User: The target is a UspA domain-containing protein from Cyanobacteriota.

Target sequence: MFETVLLAIDHSSQTTETEAVGLQLARQHGSRVVLLSVVEEEEGSMHDPVAVTQLLEQARSRFEQAGLPCDVFERQGKPAFVIGDVADEINADVIVIGTRGITLEEDQHSTAARVIQLAPCPVLVVP

Starting minibinder: MIYKLELEKGILKIIIYDDKGKKVVEAKLENVSSAVLKPGKIIVTIEINDLKPILVFVKEELQ

Structures and binding changes alike are computed rather than measured, with each variant judged by how a structure prediction model scores its interface.

What does L51D do to the binder?

Advisor: It is predicted to be damaging. L51, in a binder loop, rests against the target's helical E17, and with aspartate the binder has no reliable placement. Putting one negative charge beside another is a plausible cause.

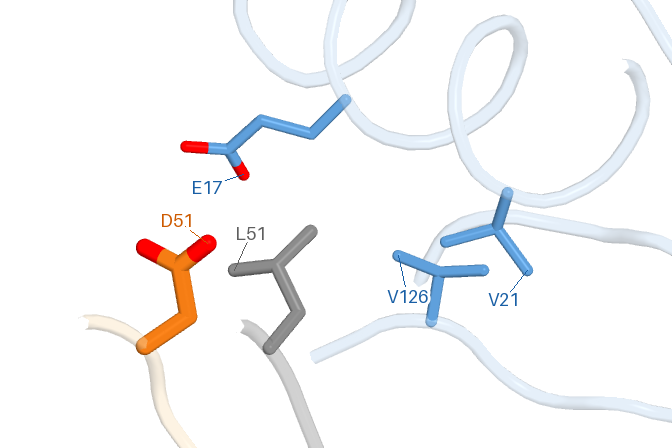
L51D near target E17, V21 and V126, with the old side chain gray, the new one orange and target residues blue. These views use one predicted model apiece and draw its polar contacts as dashes; the description keeps to bonds found in a majority of the models.

User: What about P53I?

Advisor: Predicted binding is reduced. This loop proline nestles against target V21, L124 and V126, while the isoleucine variant's position is uncertain. Isoleucine is also nonpolar, so proline's compact shape or rigid backbone may be what matters.

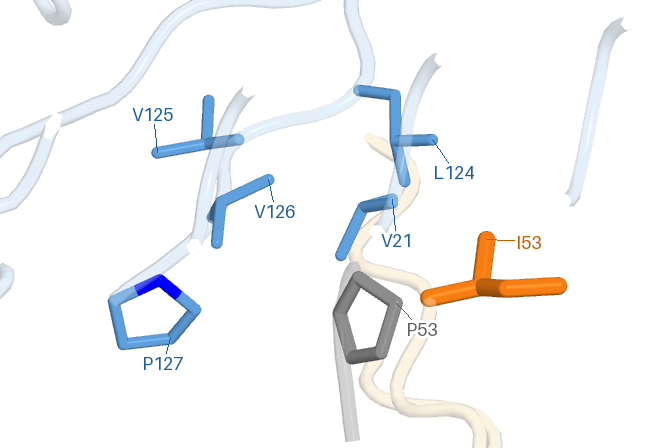
P53I with target V21, L124 and V126.

User: And P53K?

Advisor: This is also a poorer predicted binder than the start, with no dependable arrangement on the target. A long, charged lysine probably suits proline's hydrophobic patch badly.

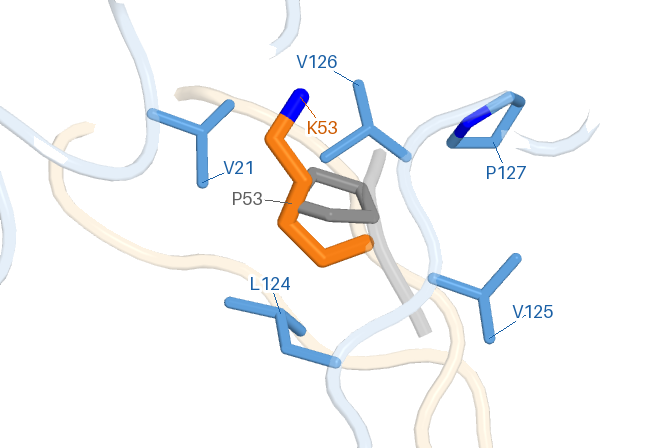
P53K with target V21, L124 and V126.

User: How does I46V+I54F fare?

Advisor: The pair is expected to hurt. In the start, binder I46 grazes target L124, and I54 makes a backbone hydrogen bond with target V125. The variant's contacts are uncertain, and this result alone cannot separate the replacements.

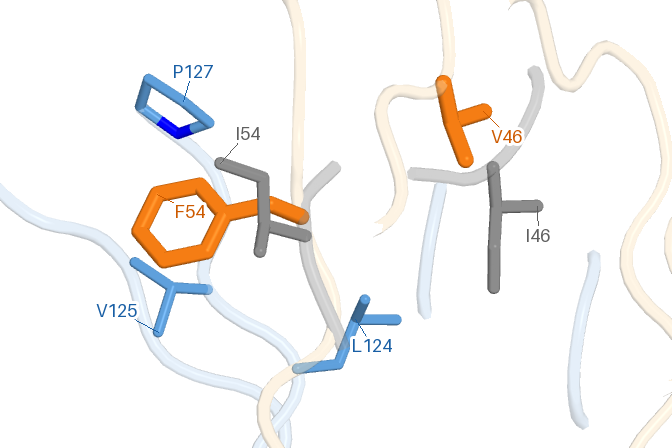
I46V+I54F near target L124, V125 and P127.

User: What does I54F do alone?

Advisor: It is inferior by the score, so it could account for the pair's decline. The backbone pairing with target V125 is no longer modelled with confidence. That bond needs no particular side chain, so it does not explain the loss.

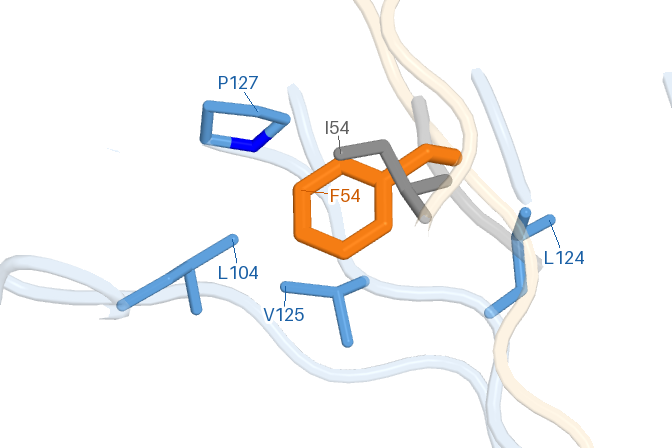
I54F among target L104, L124, V125 and P127.

User: What happens with V56I?

Advisor: It is predicted to be tolerated. Isoleucine keeps valine's contact with target I116 and its backbone bond to V123, and also reaches target L104. The extra reach brings no clear benefit, so valine stays.

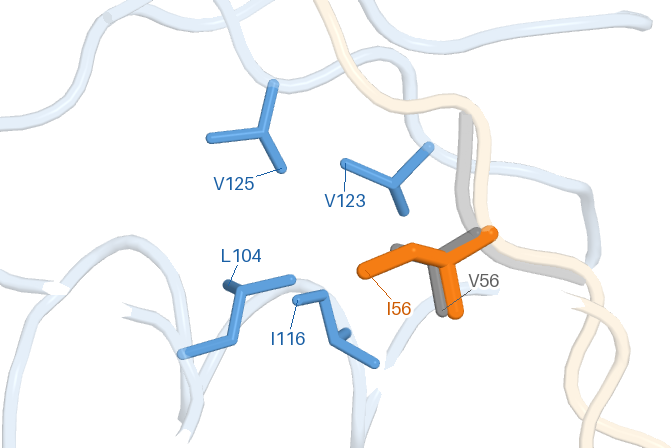
V56I with target L104, I116 and V123.

User: And K52R+P53I?

Advisor: Predicted binding is reduced. Binder K52 only brushes target P127, whereas P53 occupies the hydrophobic patch, and the variant cannot be placed reliably. P53I is already unfavorable alone, and arginine does not rescue it.

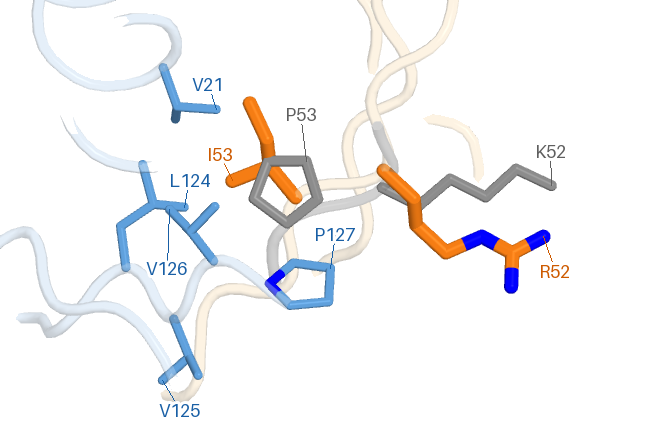
K52R+P53I overlaid on the earlier design's pose, near target V21, L124, V126 and P127.

User: What about K20N?

Advisor: Predicted binding is essentially unchanged. Neither lysine nor asparagine in this binder loop touches the target consistently, and the replacement is not kept.

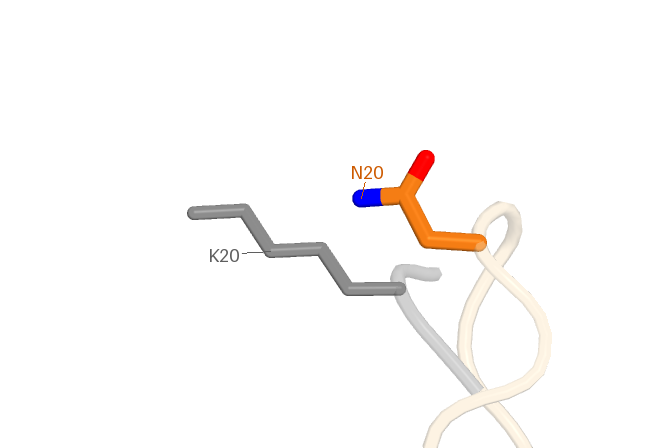
K20N, with no target residue close enough to draw.

User: How does L29W compare?

Advisor: It is a poorer predicted binder. L29, on a binder strand, leans against target F2, and tryptophan leaves the complex uncertain. Its double ring may be too bulky here.

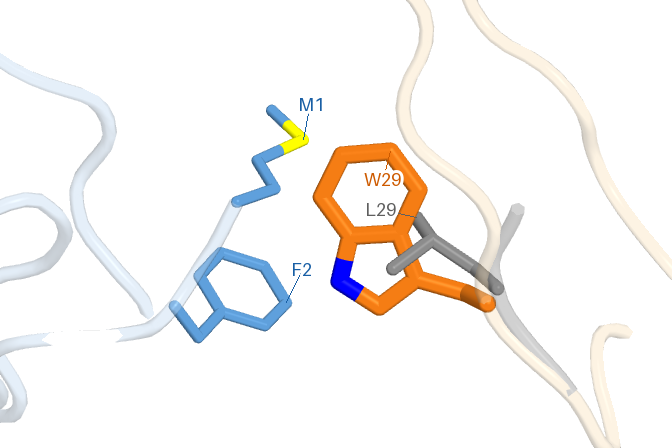
L29W overlaid on the earlier design's pose, beside target M1 and F2.

User: And L55F?

Advisor: This replacement is expected to hurt. L55 projects from the binder's pairing strand onto target F2 and L124, but no convincing complex emerges with phenylalanine. A rigid ring may not fit the space leucine fills.

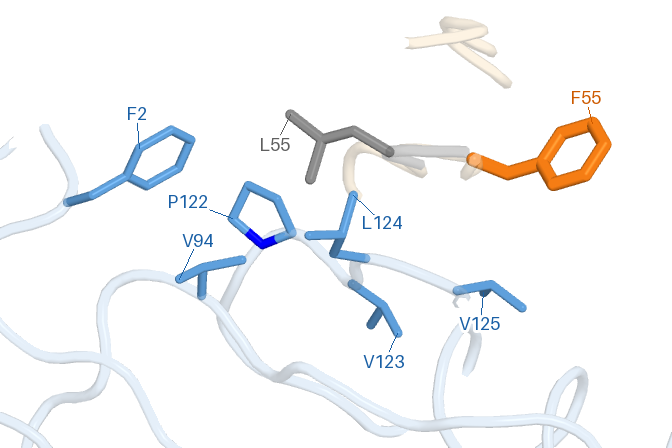
L55F overlaid on the earlier design's pose, with target F2, V94, P122 and L124.

User: What does I54Y do?

Advisor: It is predicted to be tolerated, with no gain to carry forward. Tyrosine retains the backbone bond to target V125 and also lies against that residue, while binder L55 gains contact with target V123. Ring size alone therefore seems unlikely to explain I54F; perhaps the hydroxyl suits a partly exposed site.

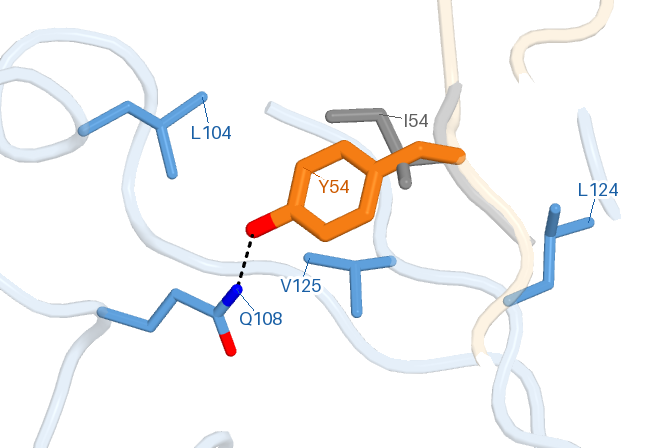
I54Y near target L104, Q108 and V125.

User: What about I54T+L55E?

Advisor: The variant is inferior by the score. The original contacts with target V125, F2 and L124 give way to an uncertain interface. Glutamate on a nonpolar surface is a likely liability, though neither replacement is tested alone.

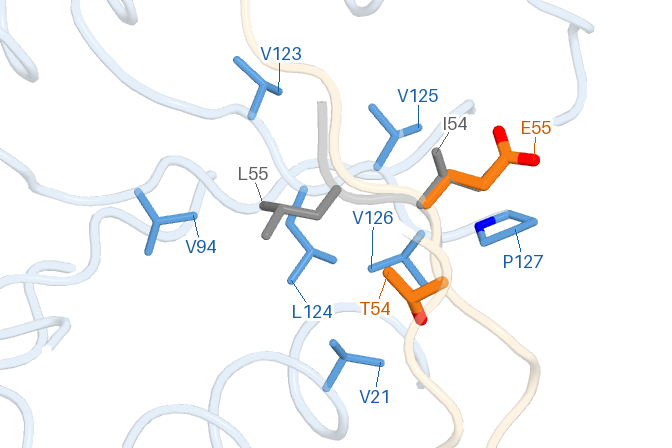
I54T+L55E with target V94, V123, L124 and V125.

User: And L29S+V58L?

Advisor: Together they are predicted to be damaging, so the start remains the best design so far. There, binder L29 meets target F2 and V58 skims target I116, while the variant has no trustworthy placement. Serine may sacrifice nonpolar contact, but V58L could also contribute.

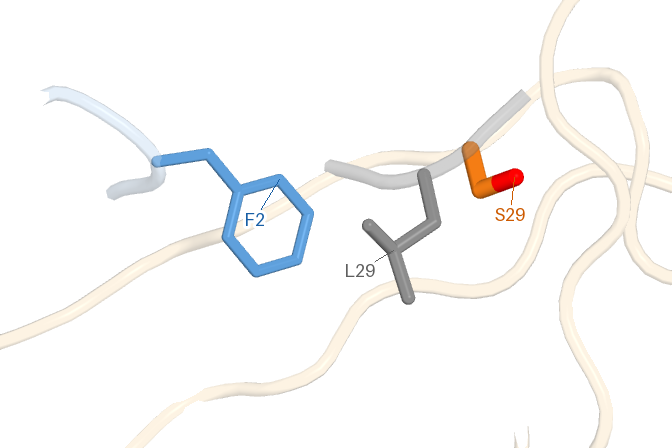
L29S overlaid on the earlier design's pose, beside target F2.

User: How does V58K fare?

Advisor: Predicted binding is improved, making this the best design so far. Where valine hardly reaches target I116, lysine hydrogen bonds to the backbone of target I116, Q117 and A119. A helix ends here, and its exposed carbonyl oxygens probably welcome a positively charged donor. Binder E61 also gains a hydrogen bond to the backbone of target C121 and contact with P122.

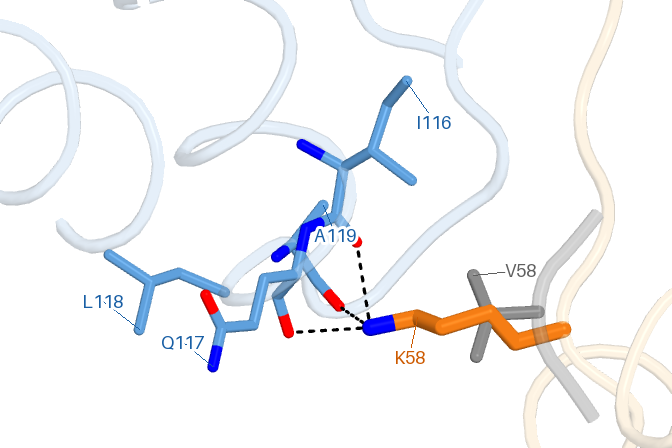
V58K with target I116, Q117 and A119.

User: With K58 in place, what does I46K do?

Advisor: It leaves predicted binding about the same and is not kept. Lysine, like isoleucine, only grazes target L124. Binder N31 gains a hydrogen bond to target Q28, without evident benefit.

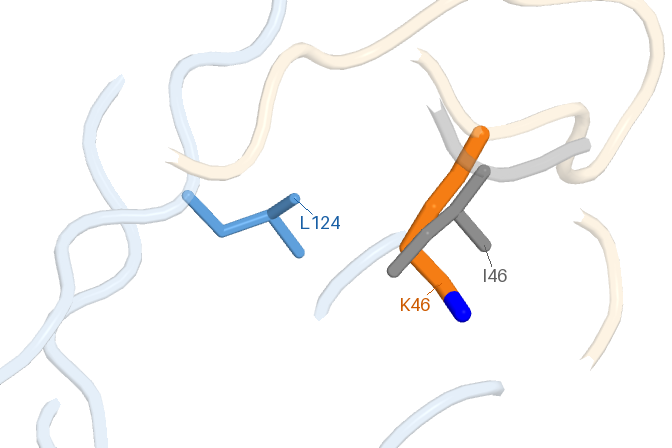
I46K beside target L124.

User: What about F57M+E61Q?

Advisor: The pair is predicted to be strongly advantageous, and joins V58K in the best design so far. Methionine keeps phenylalanine's contact with target P122 but loses the one with M1. Glutamine, like glutamate, lies along target P120, C121 and P122 and bonds to the C121 backbone, and it adds a bond to the backbone of target A119. Binder L55 also reaches target P122.

Glutamine's amide can donate hydrogen bonds, which charged glutamate cannot, and that may suit this loop. Neither replacement is isolated, however, so the credit belongs to the pair.

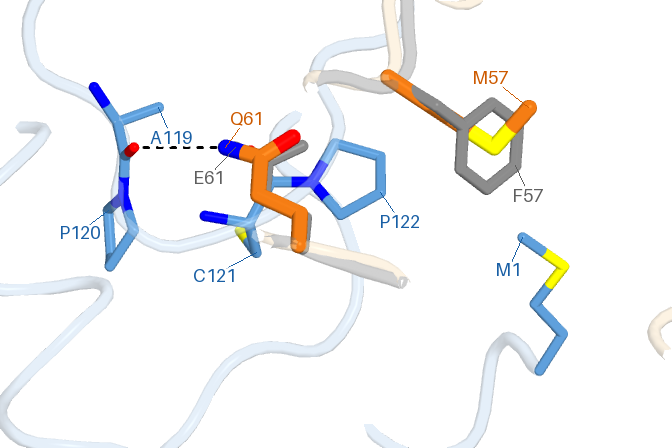
F57M+E61Q with target M1, A119, P120, C121 and P122.

User: How does V56M compare with that design?

Advisor: It is a far poorer predicted binder. Valine touches target I116 and pairs with the V123 backbone, whereas methionine leaves the binder's position in doubt. Since isoleucine is tolerated earlier, this site may prefer beta-branched side chains, which favor strands.

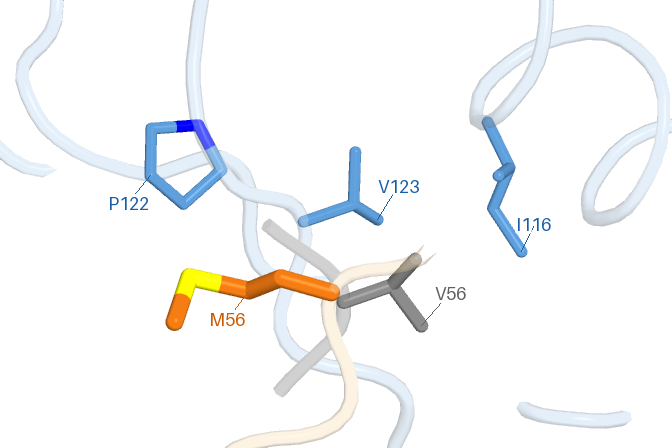
V56M near target I116, P122 and V123.

User: And L29Y?

Advisor: It is predicted to be tolerated, and leucine stays. In the current design leucine touches target M1 and F2, while tyrosine retains only F2. A single ring seems acceptable, although the tryptophan result comes from a different background.

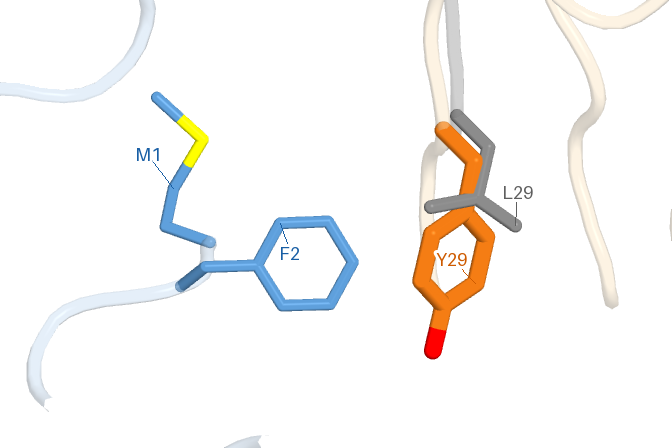
L29Y beside target M1 and F2.

User: What happens with I46M?

Advisor: It is expected to help and is carried forward. Methionine still only brushes target L124, so its own contact does not explain the gain. Elsewhere, binder E30 and N31 gain hydrogen bonds to target Q28, and binder N49 loses contact with target Q24. A small shift in seating may be responsible, though the N31 bond also appears with I46K, without improvement.

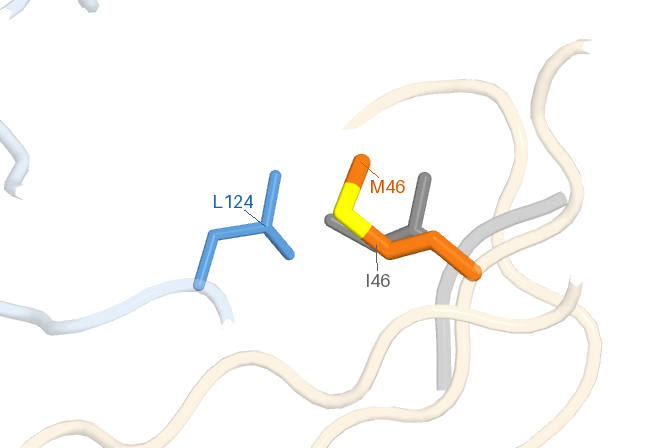
I46M beside target L124.

User: Which design is best overall?

Advisor: The design carrying I46M+F57M+V58K+E61Q, a far better predicted binder than the start.

Its sequence: MIYKLELEKGILKIIIYDDKGKKVVEAKLENVSSAVLKPGKIIVTMEINDLKPILVMKKEQLQ

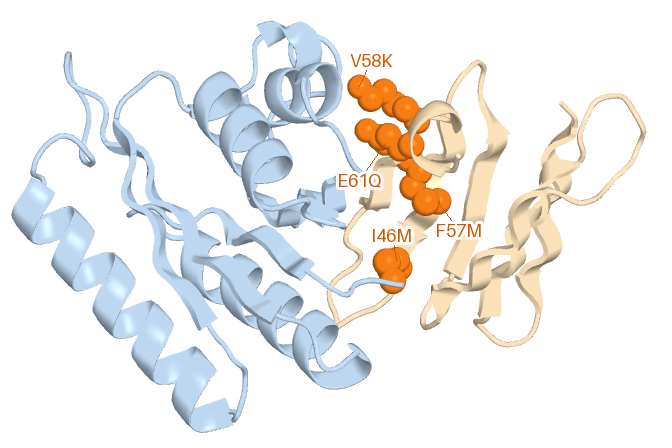
The final complex, with the target pale blue, the binder pale orange and side chains that differ from the start as orange spheres.

User: What does this target want from a binder?

Advisor: The predictions favor a binder strand whose positions 54 and 56 pair with the backbone of target V125 and V123. Isoleucine or tyrosine suits 54, leucine at 55 covers target L124, and valine or isoleucine at 56 meets target I116. In the preceding binder loop, P53 fits against target V21, L124 and V126, while I48, N49 and L51 engage the neighboring helix.

The exposed backbone between target I116 and C121 appears to reward hydrogen bond donors: lysine at binder 58, and glutamine at 61 together with methionine at 57. Leucine or tyrosine at binder 29 covers target F2, and binder E30 and N31 bond to target Q28. Methionine is favored at binder 46, perhaps indirectly.

On the binder, the predictions disfavor aspartate at 51, isoleucine or lysine at 53, phenylalanine at 54 or 55, tryptophan at 29 and especially methionine at 56. Glutamate at 55 and serine at 29 are also suspect, though each appears only alongside another replacement.